Our target is an acetyltransferase from Chitinophaga: MENQTKKNIVIIGSSGHAMVAADIISLMPEYHIAGFTDASRPPGTLCRGPLAVLGNENDLPQLLQAHHIRGGFIAIGDNWVRSLVAARIKALLPDFHFINAIHPSAILSPSLTIGSGNMIGANAVINAGTRIGNFTIINTSSCIEHDNILEDYASVAPGTITGGNVNIGAFTAVGIGAVIRHRINIGAHTIIGAGSLVLKDIPDYNTWYGSPAKMMGTRKAGDKYL

Our starting binder is a nanobody: QVQLVESGGGLVQPGGSLRLSCAASGFTLNDEIMTWVRQAPGKGPEWIAVIVGGSTHYRTDSTKGRFTISRDNAKNTLYLQMTSLKPEDTALYYCAKLSIDYFDELIEYRGPGTQVTVSS

Predicted structure:
């Protein structure tokens, strides 16, 4: 296999989420990972085998030239933080290509529409007619049923299961193992707690937990949840 | 040496307007994540608006319709235009440059702030 036919990419971030993304991308035949960027770790810090931090996001213009990088993947789990980084990179590098990191074991409907910058984890299933925006996280073993809409920067954590015709608003995070009944609308900037059973529509800027899920409070854009 | 210096605060009647300025030196605003933060008496700090690239974001809908964040790259200056001011907007307002650690927006640099007092 000749590495020079692969597209060189950089992974933005060097946390545990970034290692998951690196594993996924390493299984995709079209990409070669040049390394990582991280604002809080010095260049040369080893992250995954021989792969190291190359610099921080400010270094991207120089890194792209030095390593012949054509694009990358933002490996930041917090949805709000991921959006700020994406906006900065777009401003700094208008031609930067944001790739999708899609595990080969994921089962994706041929009728799926999907944007860029998304992560789709191992054994995820995404069924017919579903629309996925940009920079979402559809994590390990999640099941997204037919005719769902996941808006930009939304995330579903491992083991999440939805029914058909579920809408998940921008920046919303659905916790590990949550179950969402069919025809539910979940607003933007909302948190669904781990293991929750969602039986009712949930507004924007809310936090809901439990089985059945109940309102636990309100939140504002950028409030921490991880 | 990085500095952020705010100006434009003062005493204003309810319903009034103010434009806050934040002059930056030691770095270029152009591609940075910049924010306005306010701290009301007895409360913790609250970011109210963020600008990065061509994107602007507001923490709540209540400020989105009344406050506008902008910047002038030629003057290396960040602005907050405030209208329809209410007594609950009374606070120390400061600008900040953010850096991103994976789970946190970190204030890398901030200014000393400018006081806004909305009083009848």
């Amino acid at each position: 296999m000749e590495n020079q036919t692969k597209k060189n990419i950089v992974i933005i971030g060097s946390s545990g989420h970034a290692m998951v993304a690196a594993d996924i991308i390493s299984l995709m035949p079209e990409y070669h990972i040049a390394g990582f960027t991280d604002a809080s770790r010095p260049p040369g810090t080893l992250c995954r085998g021989p792969l190291a931090v190359l610099g921080n996001e400010n270094d991207l213009p120089q890194l792209l030239q030095a390593h012949h990088i054509r694009g990358g993947f933002i490996a930041i789990g917090d949805n709000w933080v991921r959006s700020l980084v994406a906006a900065r990179i777009k401003a700094l590098l208008p031609d930067f290509h944001f790739i999708n990191a899609i595990h080969p074991s994921a089962i994706l409907s041929p009728s799926l529409t999907i944007g860029s910058g998304n992560m789709i984890g191992a054994n995820a299933v995404i069924n017919a007619g579903t629309r996925i925006g940009n920079f979402t996280i559809i994590n390990t073993s999640s099941c997204i049923e037919h005719d769902n809409i996941l808006e930009d920067y939304a995330s579903v954590a491992p083991g999440t299961i939805t029914g058909g015709n579920v809408n998940i608003g921008a920046f919303t995070a659905v916790g590990i193992g949550a179950v969402i009944r069919h025809r539910i609308n979940i607003g933007a900037h909302t948190i669904i707690g781990a293991g929750s059973l969602v039986l009712k529509d949930i507004p924007d800027y809310n936090t809901w937990y439990g089985s059945p899920a109940k309102m636990m409070g309100t939140r504002k854009a950028g409030d921490k949840y991880l | 040496q990085v500095q952020l210096v705010e100006s434009g605060g003062g005493l204003v009647q309810p319903g009034g307007s103010l434009r806050l300025s934040c002059a930056a030196s030691g770095f270029t605003l152009n591609d940075e994540i910049m924010t306005w933060v306010r701290q009301a008496p007895g409360k913790g700090p609250e970011w109210i608006a963020v600008i990065v690239g061509g994107s602007t974001h507001y923490r709540t809908d209540s400020t989105k319709g009344r406050f506008t964040i902008s910047r002038d790259n030629a003057k290396n200056t960040l602005y907050l235009q405030m209208t329809s001011l209410k007594p609950e907007d009374t606070a120390l307002y400061y600008c900040a440059k953010l850096s991103i650690d994976y789970f946190d927006e970190l204030i890398e640099y901030r200014g000393p702030g400018t006081q806004v007092t909305v009083s009848s």

Every structure and binding effect here is computed; none is measured.

We begin with F to D at position 103, in the nanobody's CDR3, numbering each chain sequentially. Predicted binding is greatly improved. The phenylalanine rests against target L226, whereas the aspartate hydrogen-bonds to the backbone of target D78 and, through its own backbone, to target K224. Binder D101 also gains a hydrogen bond to target S40. These target loops seem to suit a hydrogen-bond acceptor better than an aromatic ring. This variant becomes the reference, the best design so far, on which we build.

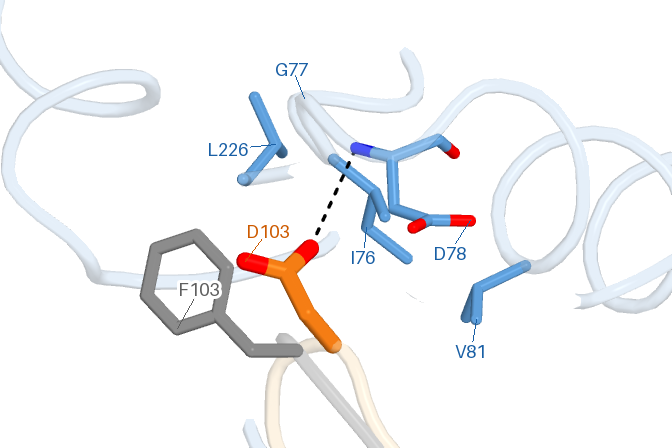
F to D at position 103, with the old side chain gray, the new one orange, and target residues including G77, D78 and L226 blue. In every panel, a dashed line is a polar contact in that particular model; some don't hold up in repeat predictions, and the text doesn't count them.

Next comes R to Y at position 59, in CDR2. It scores far below the reference. Arginine hydrogen-bonds to the backbone of target A221, but tyrosine finds no lasting partner. The nanobody shifts, and its H57 and I100 lose contact with target W80 and V81, respectively.

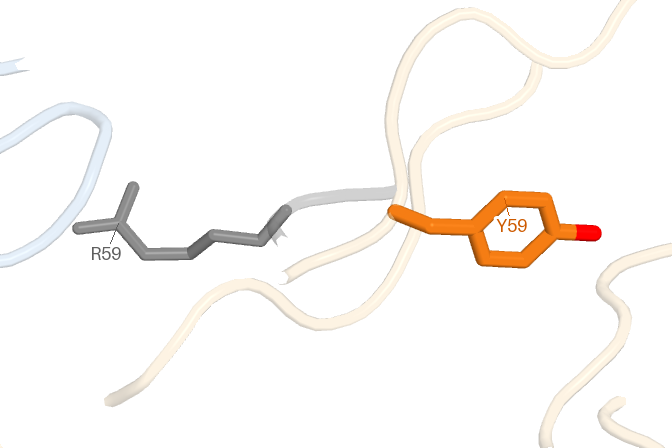
R to Y at position 59, with the old binder laid onto the new pose and no target residue near enough to draw.

Also in CDR2, V to W at position 52 is predicted to diminish binding sharply. Valine fits against L84, A87 and R88 on a target helix. With tryptophan, the nanobody cannot be placed reliably, plausibly because the large ring has no room there.

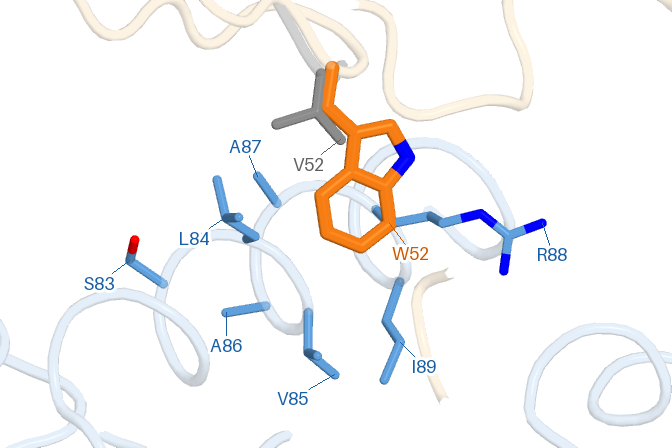
V to W at position 52, laid onto the earlier pose beside target L84, A87 and R88.

What about R to S at position 59? Predicted binding is much reduced. Serine only grazes target Y205, K220 and A221, and the hydrogen bond to the A221 backbone is gone. Neither serine nor tyrosine replaces arginine, suggesting that this loop calls for a long, flexible donor.

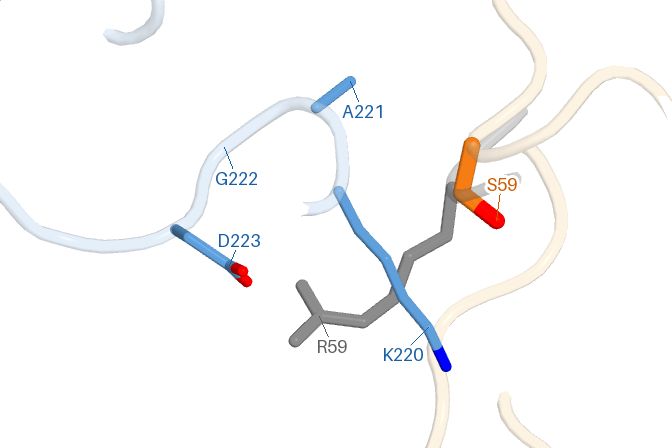
R to S at position 59, beside target K220 through D223.

Now take G to I at position 53, in CDR2, which scores far below the reference. Glycine lies just within reach of target A87 and A91, and the isoleucine variant has no dependable binding orientation. A branched side chain may crowd the helix or strain the binder's loop.

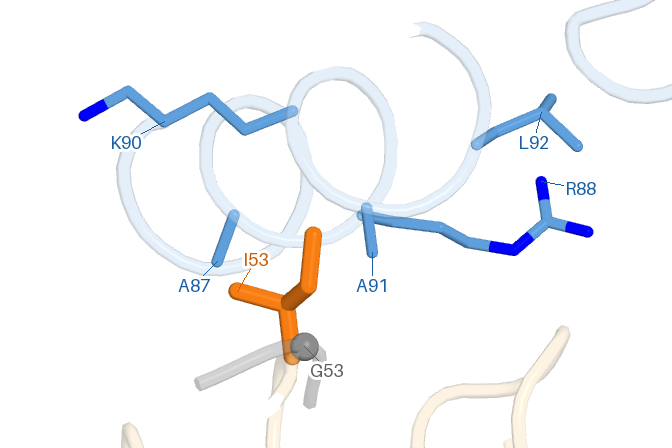
G to I at position 53, laid onto the earlier pose near target A87 and A91.

Over in CDR1, D to N at position 31 is predicted to boost binding. The backbone hydrogen bond to target R88 stays, asparagine adds contact with target L92, and binder D103 gains a hydrogen bond to the backbone of target G77. A neutral amide may sit more comfortably beside leucine than a charge does. We carry N31 forward with D103 as the new reference.

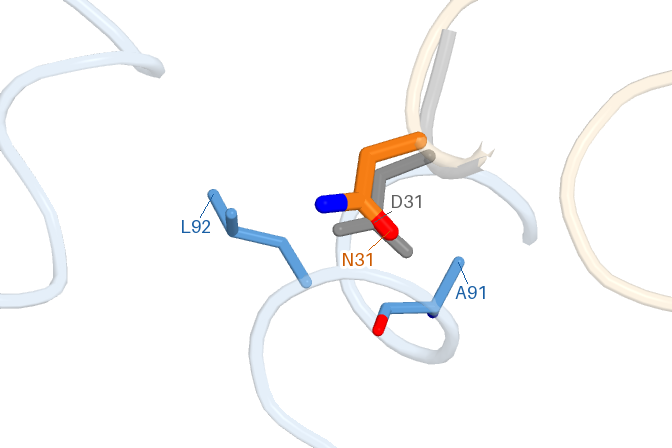
D to N at position 31, beside target A91 and L92.

With E to D at position 105, in CDR3, predicted binding is greatly reduced. Glutamate hydrogen-bonds to target W80 and forms a salt bridge with target K224. Aspartate holds neither, and binder I100, D101 and D103 lose contacts too. The charge is the same, so the likely problem is a side chain one carbon too short.

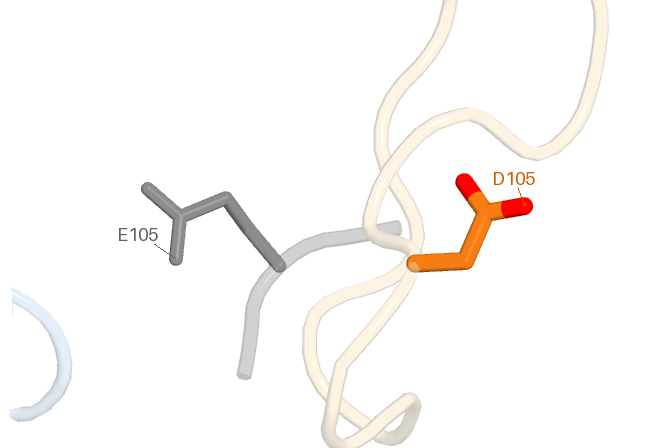
E to D at position 105, with the old binder laid onto the new pose and no target residue near enough to draw.

The next substitution, D to L at position 103, scores below the reference. Leucine leans on target I76, but its side chain cannot hydrogen-bond to the backbone of G77 and D78 as aspartate does. The hydrophobic contact apparently falls short of repaying that loss.

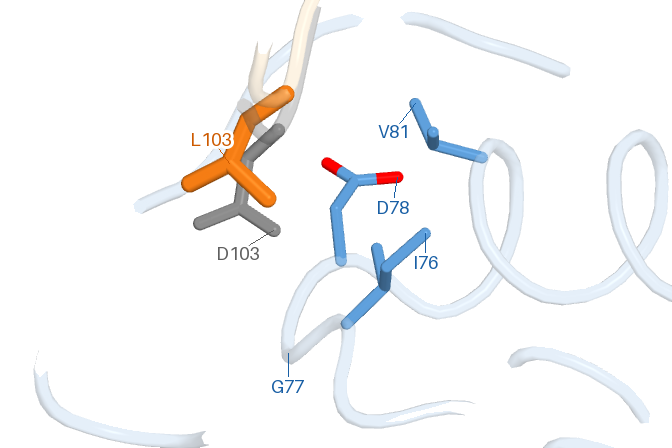
D to L at position 103, beside target I76, G77 and D78.

Now we combine E to Y at position 32, in CDR1, with V to D at position 52 and H to I at position 57, in CDR2. Predicted binding is severely reduced, and no reliable complex emerges. In the reference, E32 forms a salt bridge with target R88, V52 lies against the same helix, and H57 meets target W80. Removing a charge pair or burying an acid could each hurt, but we cannot separate the substitutions.

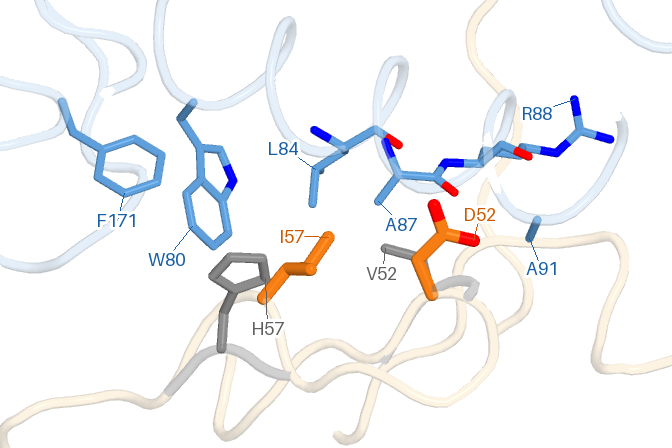
V to D at position 52 and H to I at position 57, laid onto the earlier pose near target W80, A87 and R88.

Another variant joins S to D at position 55, in CDR2, with Y to F at position 102 and E to D at position 105. It scores far below the reference. D55 settles against target A87, and F102 nestles among target residues including I12, I76 and V85. However, position 105 loses its bonds to W80 and K224, and binder D101 and D103 lose hydrogen bonds. D105, costly alone, could be enough to explain this.

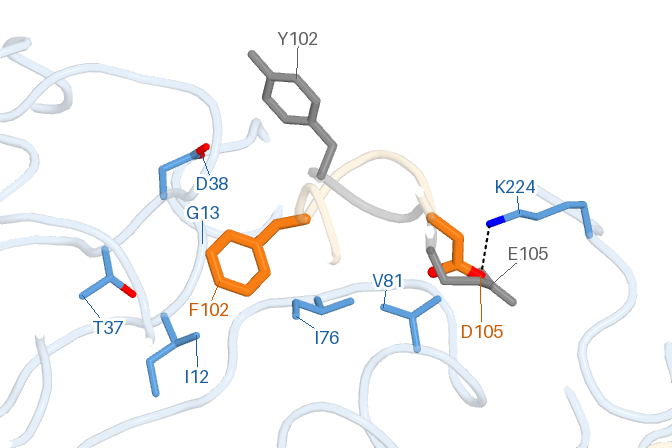
Y to F at position 102 and E to D at position 105, with target I12, D38, I76 and K224.

Consider G to N at position 53, D to N at position 101 and D to G at position 103. Together they are predicted to diminish binding greatly. N53 meets target A87 and A91, N101 keeps the hydrogen bond to target S40, and binder Y102 gains one to target R41. Glycine, though, gives up the bonds to the G77 and D78 backbone. That loss may matter, as may crowding at position 53.

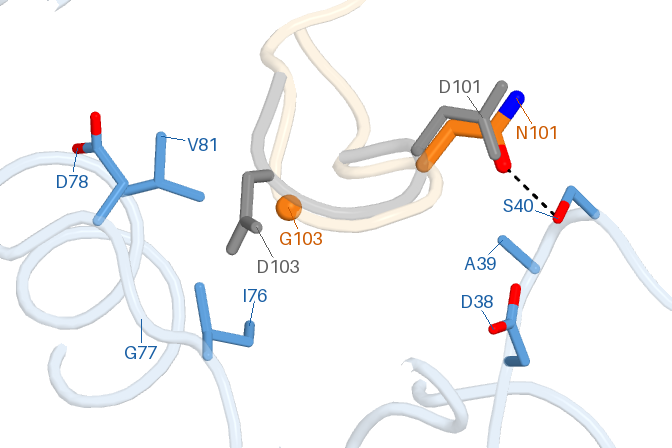
D to G at position 103 and D to N at position 101, with target S40, G77 and D78.

On its own, H to L at position 57 scores far below the reference. Histidine lies against target W80, while with leucine the nanobody's placement becomes uncertain. Hydrophobicity alone seems a poor replacement for a flat, polar ring.

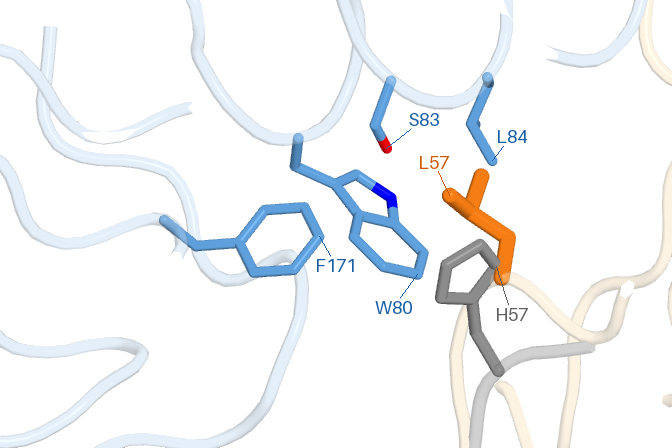
H to L at position 57, laid onto the earlier pose near target W80, S83 and F171.

And H to V at position 57? Predicted binding is strongly reduced. Valine loses W80 and merely brushes target A87. The nanobody shifts, bringing its Y58 against target W80 and A221, while its D103 lets go of the G77 and D78 backbone. Histidine may therefore help set the orientation of the whole binder.

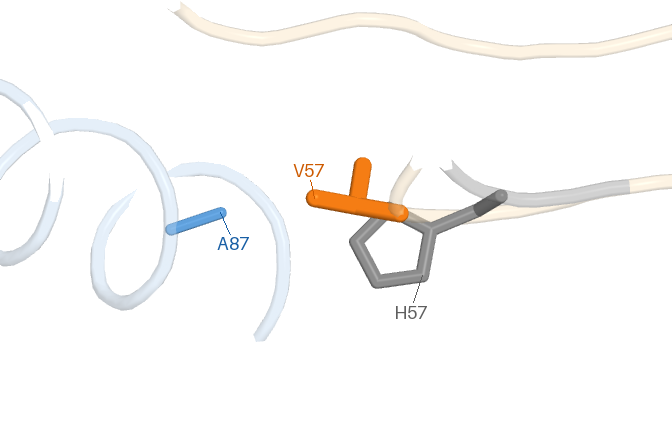
H to V at position 57 near target A87, with the old binder laid onto the new pose.

Next we have V to L at position 50, in CDR2, H to G at position 57 and D to S at position 103. This variant scores far below the reference and yields no trustworthy arrangement. V50 only skims target W80 and L84, whereas H57 and D103 make contacts that already appear valuable. How much each substitution costs remains unresolved.

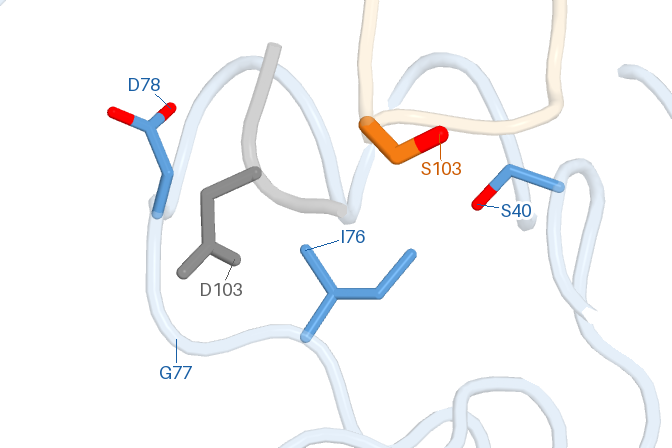
D to S at position 103, laid onto the earlier pose near target I76, G77 and D78.

With S to F at position 55, D to M at position 103 and E to D at position 105, predicted binding is reduced. F55 rests on target A87, but M103 and D105 forfeit the polar bonds to target G77, D78, W80 and K224. The drop is milder than with D105 alone. New contacts from binder H57 to target F171 and H189 may compensate, though no single substitution can take the credit.

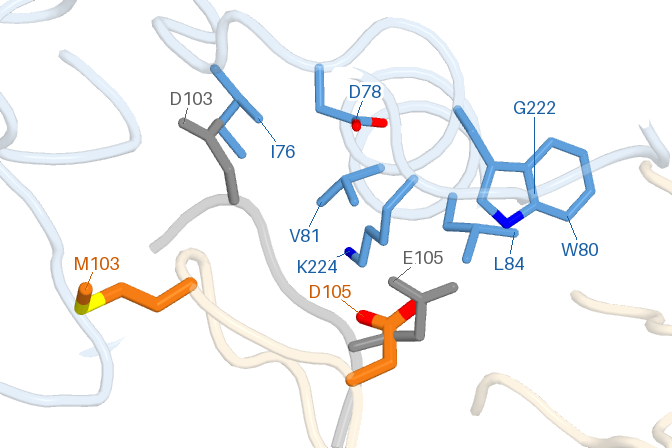
D to M at position 103 and E to D at position 105, with target D78, W80 and K224.

Now take N to H at position 31, Y to F at position 102 and D to E at position 103. This variant scores above the reference and replaces it. H31 gives up the backbone hydrogen bond to target R88 and lies against A91 and L92. F102 rests on target S40, which the tyrosine only brushes. E103 keeps the hydrogen bonds to the G77 and D78 backbone, touches target I76, and bonds to K224 through its own backbone. Glutamate may unite aspartate's polar grip with leucine's packing, but its contribution is not isolated.

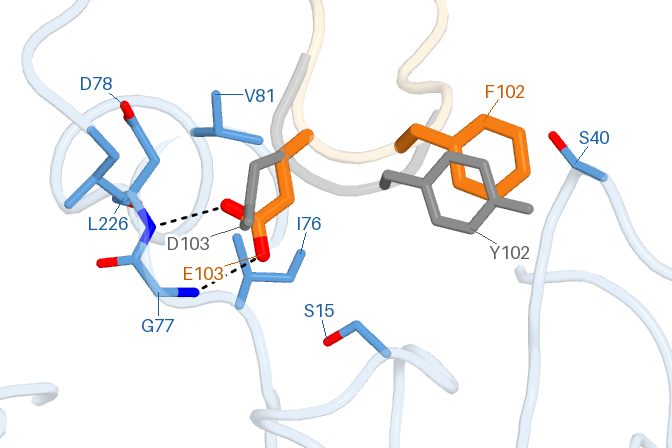
D to E at position 103 and Y to F at position 102, with target S40, I76, G77 and D78.

On this reference, R to V at position 59 is predicted to diminish binding heavily. Here arginine lies along target K220, hydrogen-bonds to the A221 backbone and forms a salt bridge with D223. The valine variant has no convincing placement, probably because it lacks both the reach and the charge.

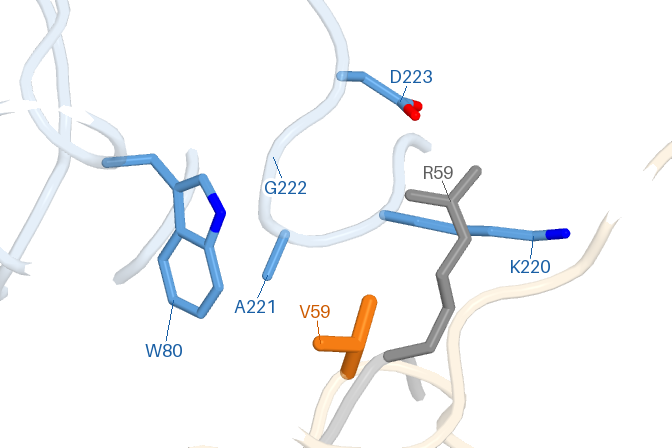
R to V at position 59, with target K220, A221 and D223.

The best design overall thus carries H31, F102 and E103, and it scores far above the start, with a confidently modelled interface: QVQLVESGGGLVQPGGSLRLSCAASGFTLNHEIMTWVRQAPGKGPEWIAVIVGGSTHYRTDSTKGRFTISRDNAKNTLYLQMTSLKPEDTALYYCAKLSIDFEDELIEYRGPGTQVTVSS

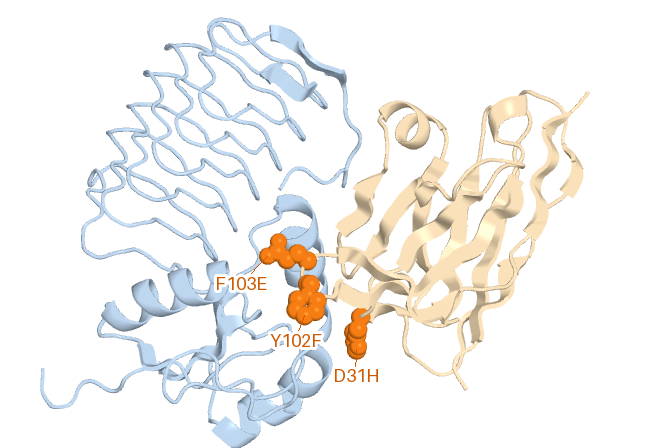
The whole final complex, with the target pale blue, the binder pale orange and side chains that differ from the start as orange spheres.

So what does this target want from a binder? In CDR3, the predictions favor an acid at position 103, aspartate or glutamate, for the backbone of target G77 and D78, and the full length of glutamate at 105 for W80 and K224. In CDR2, they favor arginine at 59 for the loop around target A221, histidine at 57 against W80, and compact valine and glycine at 52 and 53 along the helix. In CDR1, they prefer a neutral polar residue at 31, beside target L92. The best design also has phenylalanine at 102 and keeps the salt bridge from E32 to target R88, though neither is tested alone.

The predictions argue against bulk at 52 or 53, aliphatic replacements at 57, loss of arginine at 59, a hydrophobic residue at 103 and a shorter acid at 105. In these models, extra packing elsewhere does not make up for losing well-placed polar bonds.